# Shaping a minibinder against a Leptospira lipoprotein

The target was a lipoprotein from Leptospira, or possibly one domain of it. Its binding site combined largely hydrophobic strands with loops rich in polar and charged side chains.

Target sequence: MKDIQKYAVIFGLLLSSLLNCKNEEKDDTTPMFLLTIAGLSSGYNCSATVSGKVASLPAMTANTSVQTLIYGKVPFVNHSIAAVKVTGAVNGTKIVFTGRNVADFDEGTSNNASAPLIYNTSSCPLSDSTQDTTRSTYTTDSEGQYGSATGDGPYTYTLNATKGGDYYFVFYLASRTAEPATTTFQLQ

Starting binder, 65 residues: MDFHLAFVLAKLRRRMPGYEFTVEYEGPDPDADEPRVLKDPDDPNVYYYYDDGNRYRITATPIPQ

Modelled complex:
Amino acid sequence: MKDIQKYAVIFGLLLSSLLNCKNEEKDDTTPMFLLTIAGLSSGYNCSATVSGKVASLPAMTANTSVQTLIYGKVPFVNHSIAAVKVTGAVNGTKIVFTGRNVADFDEGTSNNASAPLIYNTSSCPLSDSTQDTTRSTYTTDSEGQYGSATGDGPYTYTLNATKGGDYYFVFYLASRTAEPATTTFQLQ
Amino acid sequence: MDFHLAFVLAKLRRRMPGYEFTVEYEGPDPDADEPRVLKDPDDPNVYYYYDDGNRYRITATPIPQ
Repeated sequence: MKDIQKYAVIFGLLLSSLLNCKNEEKDDTTPMFLLTIAGLSSGYNCSATVSGKVASLPAMTANTSVQTLIYGKVPFVNHSIAAVKVTGAVNGTKIVFTGRNVADFDEGTSNNASAPLIYNTSSCPLSDSTQDTTRSTYTTDSEGQYGSATGDGPYTYTLNATKGGDYYFVFYLASRTAEPATTTFQLQ
Repeated sequence: MDFHLAFVLAKLRRRMPGYEFTVEYEGPDPDADEPRVLKDPDDPNVYYYYDDGNRYRITATPIPQ
């Protein structure tokens, strides 16, 4: 009984802290503090909806240096997921990926090969509605056919910016037992 | 539906625009350790998803105009 009352008081204090996030105009520091805490505690700065399912993932912004992609993990399945953001693309902007096969599927072999999903949006969260499902906003030298691409690149995406200059490339590696190969990216 | 299957369906929708997809569980498959997707050799509208000792059938159906 006394221990239960202790937990009720502690639980009530925690709920009061969460309710202090209610939208009051005079509490301007709470949103910044929550954003800082969320960034530190999650390690993942983005989320994506894919076919109605949501995952949190790390996202890195591309620049003209060669960068190495940092993968996060999807809970339960323990698969690797990451995003690359491009900002301010114009017609003809190129991004080059290496270190992974970009075929849509890899028949009868490792499931590490996976073409990225591509979103036309300037910020996370990434929604299904901003996904380029028709390949209308880019061309690539790695055609998205079943089992068509082999090797580790380089693979080039040429962006046309017809739905804005901001893109996310979401990579997913479906293996429980293998770590992702080193993946690089570079704006050109 | 797990996130990998969700990702597979997103890529199938891009591959086959104008189609909708249904997923049917077919039963256990002890050889299905690592996740994979195989295309049916005879039906271009059928794929199989394997994961975690299970087999699923994915069927593409044209969306009515």

Structures and binding outcomes alike were computed, and none were measured. Each mutant was made from the best design so far, called the template. All substitutions were in the binder.

## 1. E34→H and V37→I

In the predictions, E34→H with V37→I appeared to compromise binding. Loop residue E34 had hydrogen-bonded to target T177. Histidine instead packed against target R176, which lost its hydrogen bond to the binder's D33 backbone. On strand 2, isoleucine kept valine's contact with target F105, suggesting that the cost lay in the loop.

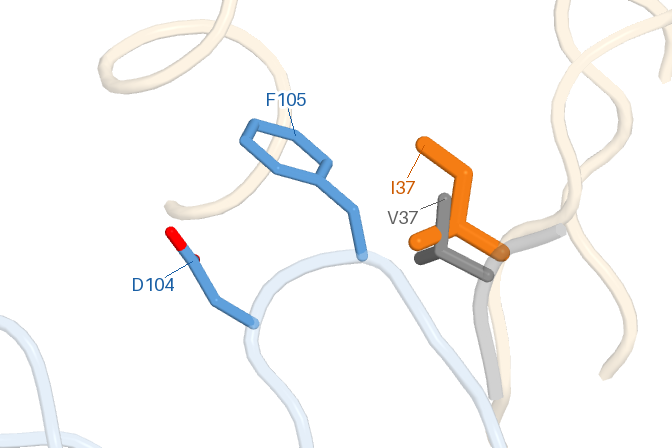
V37→I near target D104 and F105, with the old side chain gray, the new one orange and target residues blue. In every panel, a dashed line is a polar contact in that particular model; the text counts only contacts that most of the models share.

## 2. P35→F and L38→D

P35→F with L38→D was predicted to weaken binding. Loop residue P35 had rested on target A174, while L38, on strand 2, grazed target E107 and G108. Aspartate might have been repelled by E107, but the mutant could not be placed reliably enough to tell.

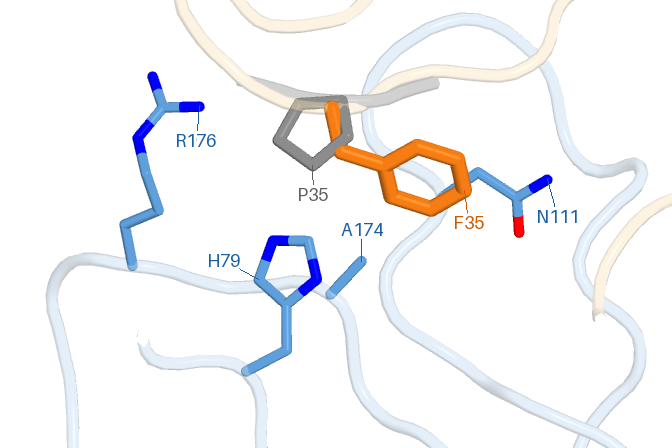
P35→F near target H79, A174 and R176.

## 3. M1→F and P35→D

Computationally, the binder carrying M1→F and P35→D bound far better than the template, and replaced it. At the N-terminus, phenylalanine traded methionine's contacts with target S51 and K53 for V77. D35 kept the contact with target A174, hydrogen-bonded to H79 and formed a salt bridge with R176. An acid plausibly suited this basic pocket, though the two substitutions shared the credit.

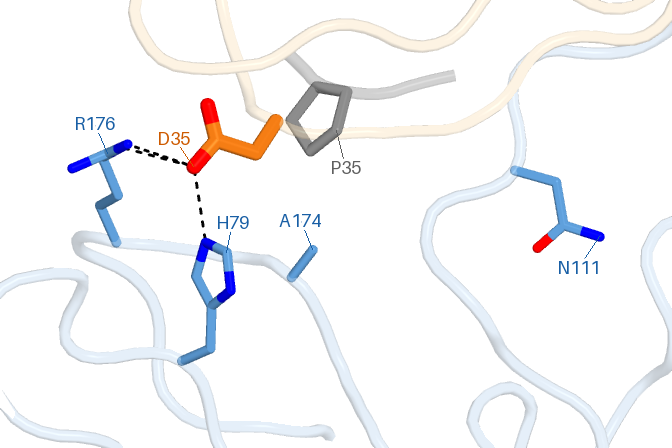
P35→D near target H79, A174 and R176.

## 4. R14→H and V37→Y

R14→H and V37→Y probably left the binder holding much less tightly, according to the modelling. From helix 1, R14 had hydrogen-bonded to target Y138 and the P116 backbone, packed against T133 and R135, and formed a salt bridge with E143. The shorter histidine retained only R135. Tyrosine at 37 also exchanged target F105 for E107, so either change could have hurt.

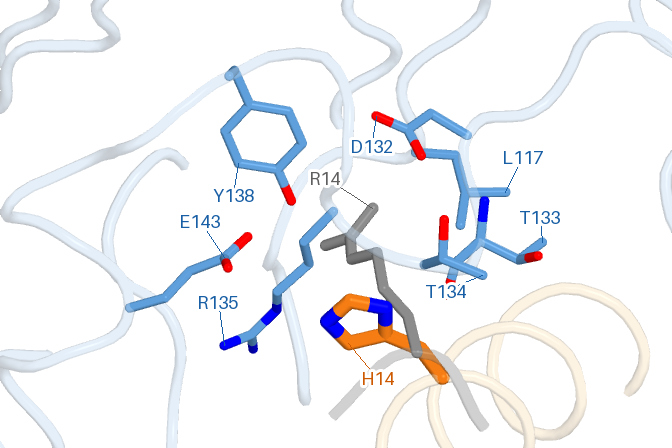
R14→H near target T133, R135, Y138 and E143.

## 5. F7→W and L12→N

F7→W with L12→N, both in helix 1, appeared to compromise predicted binding. Tryptophan kept phenylalanine's contacts with target L117, V170 and Y172, added V50 and F171, and hydrogen-bonded to S114. Asparagine lost leucine's light touch on target F105. The contacts did not readily explain the decline: touching more of the target was no guarantee of improvement.

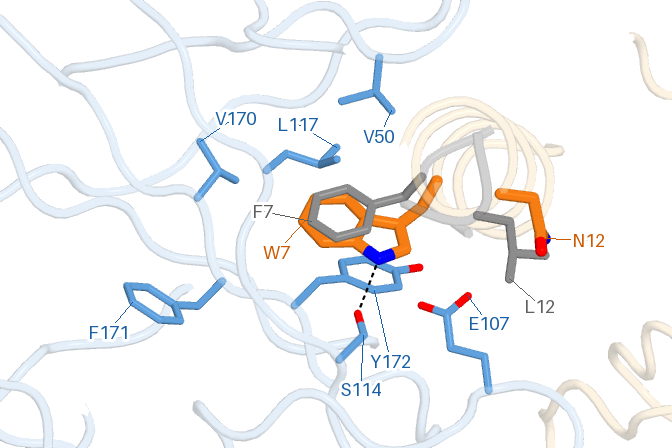
F7→W and L12→N near target V50, S114, L117, V170 and Y172.

## 6. D35→N and L38→Y

D35→N with L38→Y greatly weakened predicted binding. Asparagine, similar in shape to aspartate but uncharged, still packed against target H79 but lost the hydrogen bond to it and the R176 salt bridge. The binder's D51 lost its bridge to R176 too. Tyrosine replaced a faint contact with target T109 by packing on G108. The missing charge seemed the likelier cause.

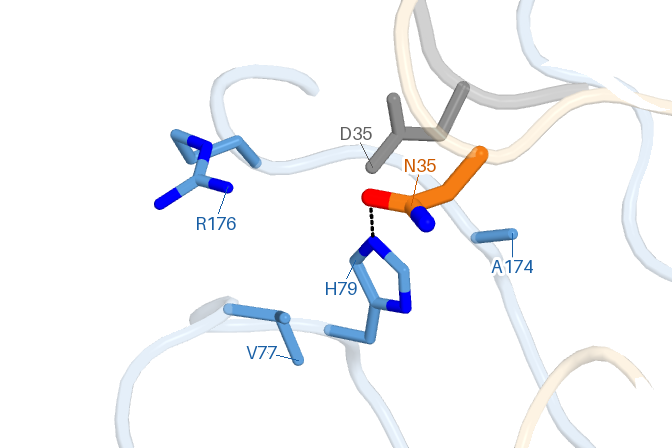
D35→N near target H79, A174 and R176.

## 7. R14→K and L38→M

Computationally, the binder carrying R14→K and L38→M compared very unfavorably with the template. Lysine preserved the positive charge, yet kept only the hydrogen bond to the target's P116 backbone. Methionine, like leucine, hardly reached the target. This suggested that arginine's broad guanidinium group, able to donate hydrogen bonds in several directions, mattered beyond its charge.

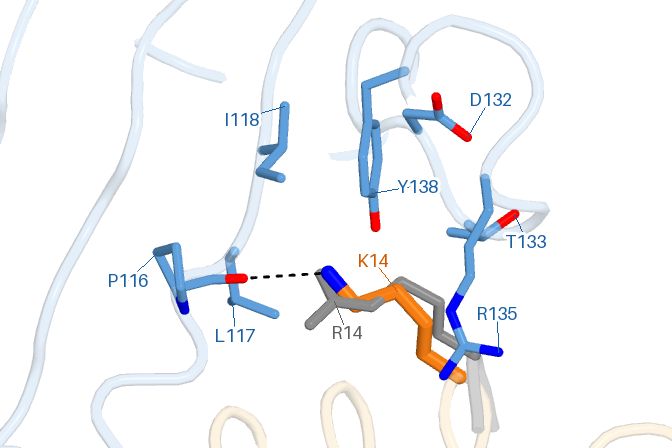
R14→K near target P116, T133, R135 and Y138.

## 8. F3→I and R36→K

F3→I and R36→K probably left the modelled complex much weaker. F3, early in helix 1, had nestled among target V50, K53, V54, A55, I81 and Y172. Isoleucine reached only K53 and A55. On strand 2, R36 had lacked a stable contact, and lysine merely brushed target D106 and A174. An underfilled hydrophobic pocket was the simplest reading.

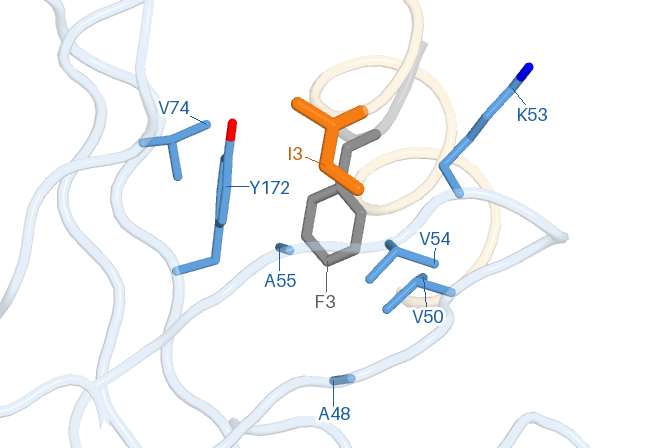
F3→I near target V50, K53, V54, A55 and Y172.

## 9. F7→M and R15→K

In the predictions, F7→M with R15→K appeared to compromise binding severely. Methionine removed the ring lying against target L117, V170 and Y172, while lysine replaced a helix 1 arginine that skimmed target F105, R135 and Y146. The mutant's placement was too uncertain to show new contacts.

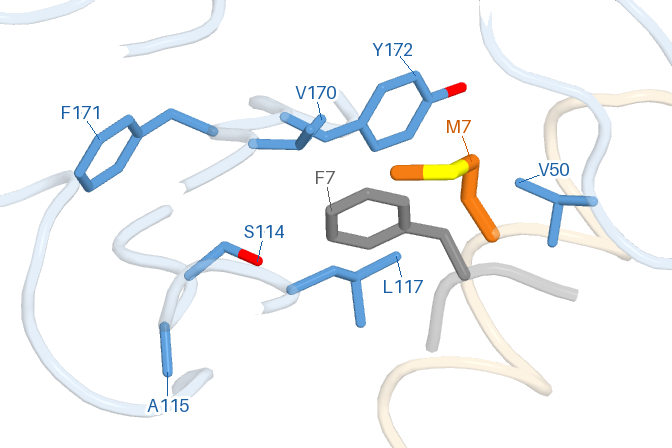
F7→M near target L117, V170 and Y172.

## 10. R14→L and D35→E

R14→L with D35→E was predicted to weaken binding sharply. Leucine could not supply arginine's polar bonds to target P116, Y138 and E143. Glutamate kept the negative charge but was perhaps too long for the space by target H79 and R176. Without a dependable model of the complex, both explanations remained conjecture.

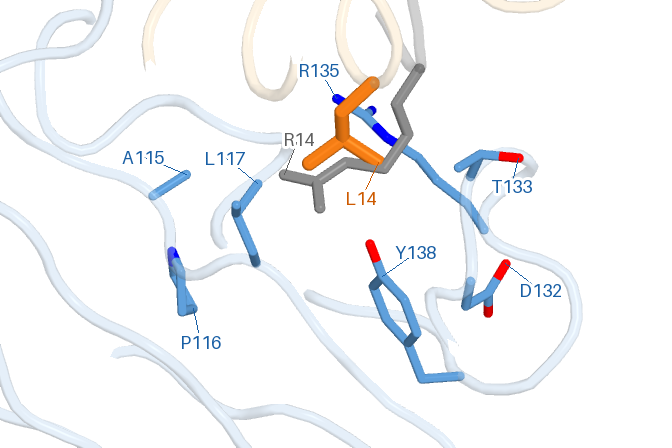
R14→L near target P116, T133, R135 and Y138.

## 11. F7→M and P44→G

Computationally, the binder carrying F7→M and P44→G bound far worse than the template. Methionine kept target L117 and Y172 and gained V50, but lost V170. The binder's R14 also let go of target P116 and T133. Both methionine mutants fared badly, suggesting that a rigid ring helped seat the helix. Loop position 44 had no lasting target contact either way, although glycine could have loosened the fold.

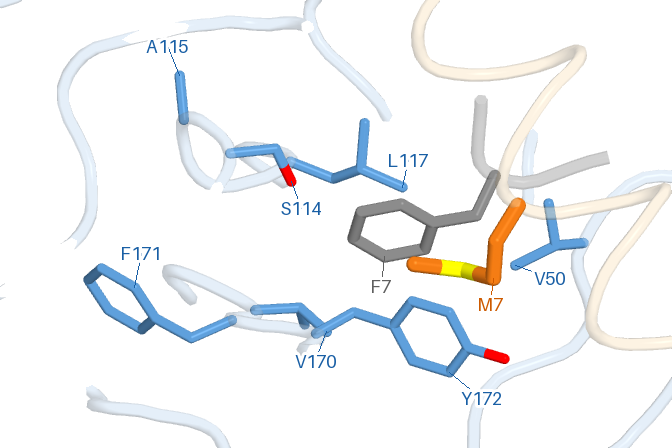
F7→M near target V50, L117, V170 and Y172.

## 12. R14→Y and R15→D

R14→Y and R15→D probably left the binder gripping far less tightly in the calculations, and no trustworthy arrangement emerged. The pair removed two positive charges from the helix, including the partner of target E143. Every replacement of R14 had accompanied a large decline, though always alongside another substitution.

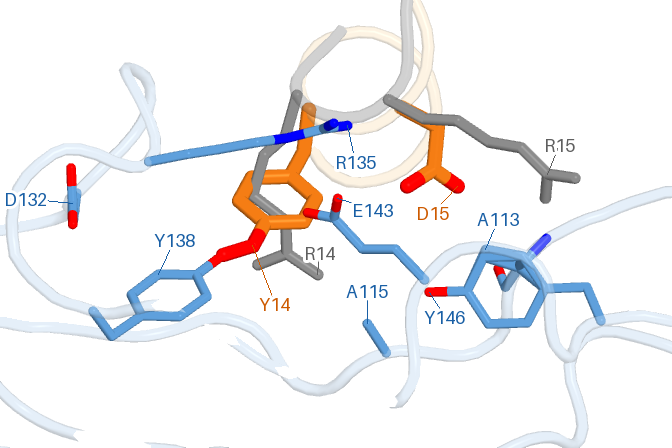
R14→Y and R15→D near target R135, Y138, E143 and Y146.

## 13. D2→A and K39→V

D2→A with K39→V appeared to compromise predicted binding heavily. D2, at the start of helix 1, had formed a salt bridge with target K53, despite sitting near the like-charged target E24. K39, on strand 2, had grazed target E107 and G108. Losing either charge might have mattered, but the mutant's position could not be established.

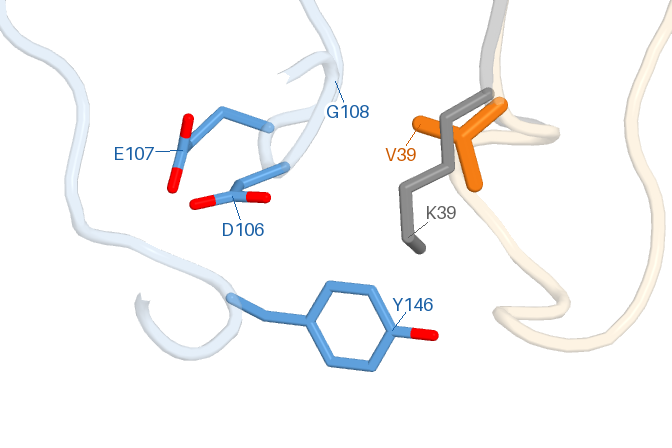
K39→V near target E107, G108 and Y146, with the mutant laid onto the template's pose.

## 14. V8→T and E34→D

V8→T with E34→D improved predicted binding, and this mutant became the template. In helix 1, threonine touched target F105 as lightly as valine had. D34 kept glutamate's hydrogen bonds to target S175 and T177, and added packing on S175 and a hydrogen bond to the R176 backbone. The shorter acid seemed to fit this loop more snugly, though it was not tested alone.

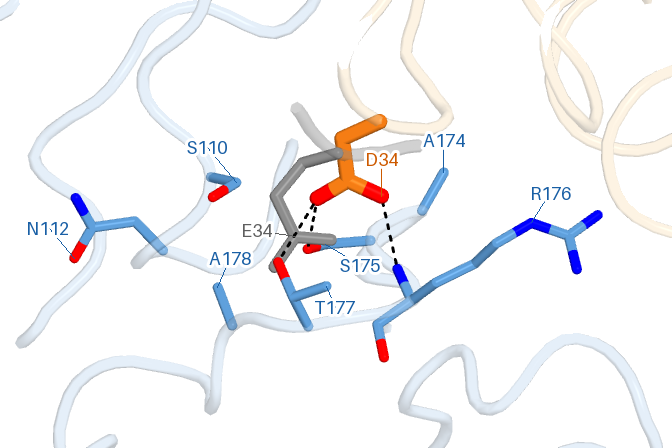
E34→D near target S175, R176 and T177.

## 15. H4→F and K39→R

Computationally, the binder carrying H4→F and K39→R bound comparably to the template, which was retained. In helix 1, phenylalanine packed against target H79, Y172 and A174 just as histidine had, suggesting that either flat ring would serve. Arginine, like lysine, only brushed target E107, and it lost a faint contact with Y146.

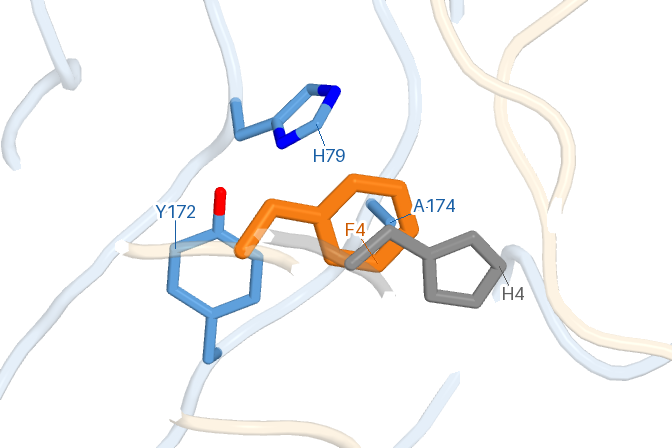
H4→F near target H79, Y172 and A174.

## 16. F1→W and K11→L

F1→W and K11→L probably left the binder holding more tightly, as modelled, and both were kept. F1 had no stable contact in this template, whereas tryptophan reached target V74 and V77. In helix 1, leucine gave up lysine's hydrogen bond to target S114, kept L117, and added F105 and A115. Both plausibly buried more hydrophobic surface.

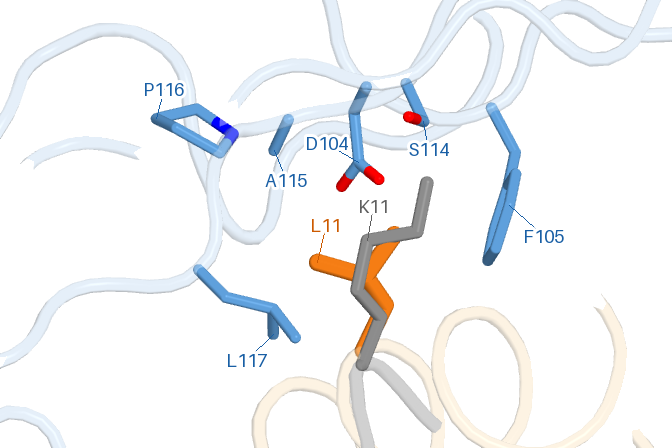
K11→L near target F105, S114, A115 and L117.

## What the target wants from a binder

The best design was mutant 16, carrying M1→W, V8→T, K11→L, E34→D and P35→D. Its interface was modelled with confidence, and it was predicted to bind far better than the starting binder.

Final binder: WDFHLAFTLALLRRRMPGYEFTVEYEGPDPDADDDRVLKDPDDPNVYYYYDDGNRYRITATPIPQ

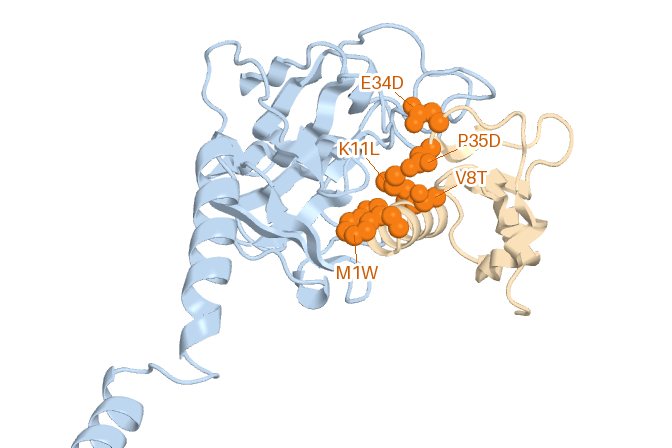
The final complex, with the target pale blue, the binder pale orange and side chains that differ from the start as orange spheres.

Because substitutions came in pairs, preferences at single positions remained inferences. The predictions favored a hydrophobic face along helix 1: F3 in the pocket by target V50 and I81, F7 against target L117, V170 and Y172, and L11 by target F105. W1 extended that face, and position 4 accepted histidine or phenylalanine.

Around it, they favored precise polar partners: R14 for target P116, Y138 and E143, D2 for target K53, and short acids at 34 and 35 for target H79 and the S175–T177 loop. They argued against removing the rings at 3 and 7, replacing R14 even with lysine, or neutralizing D35.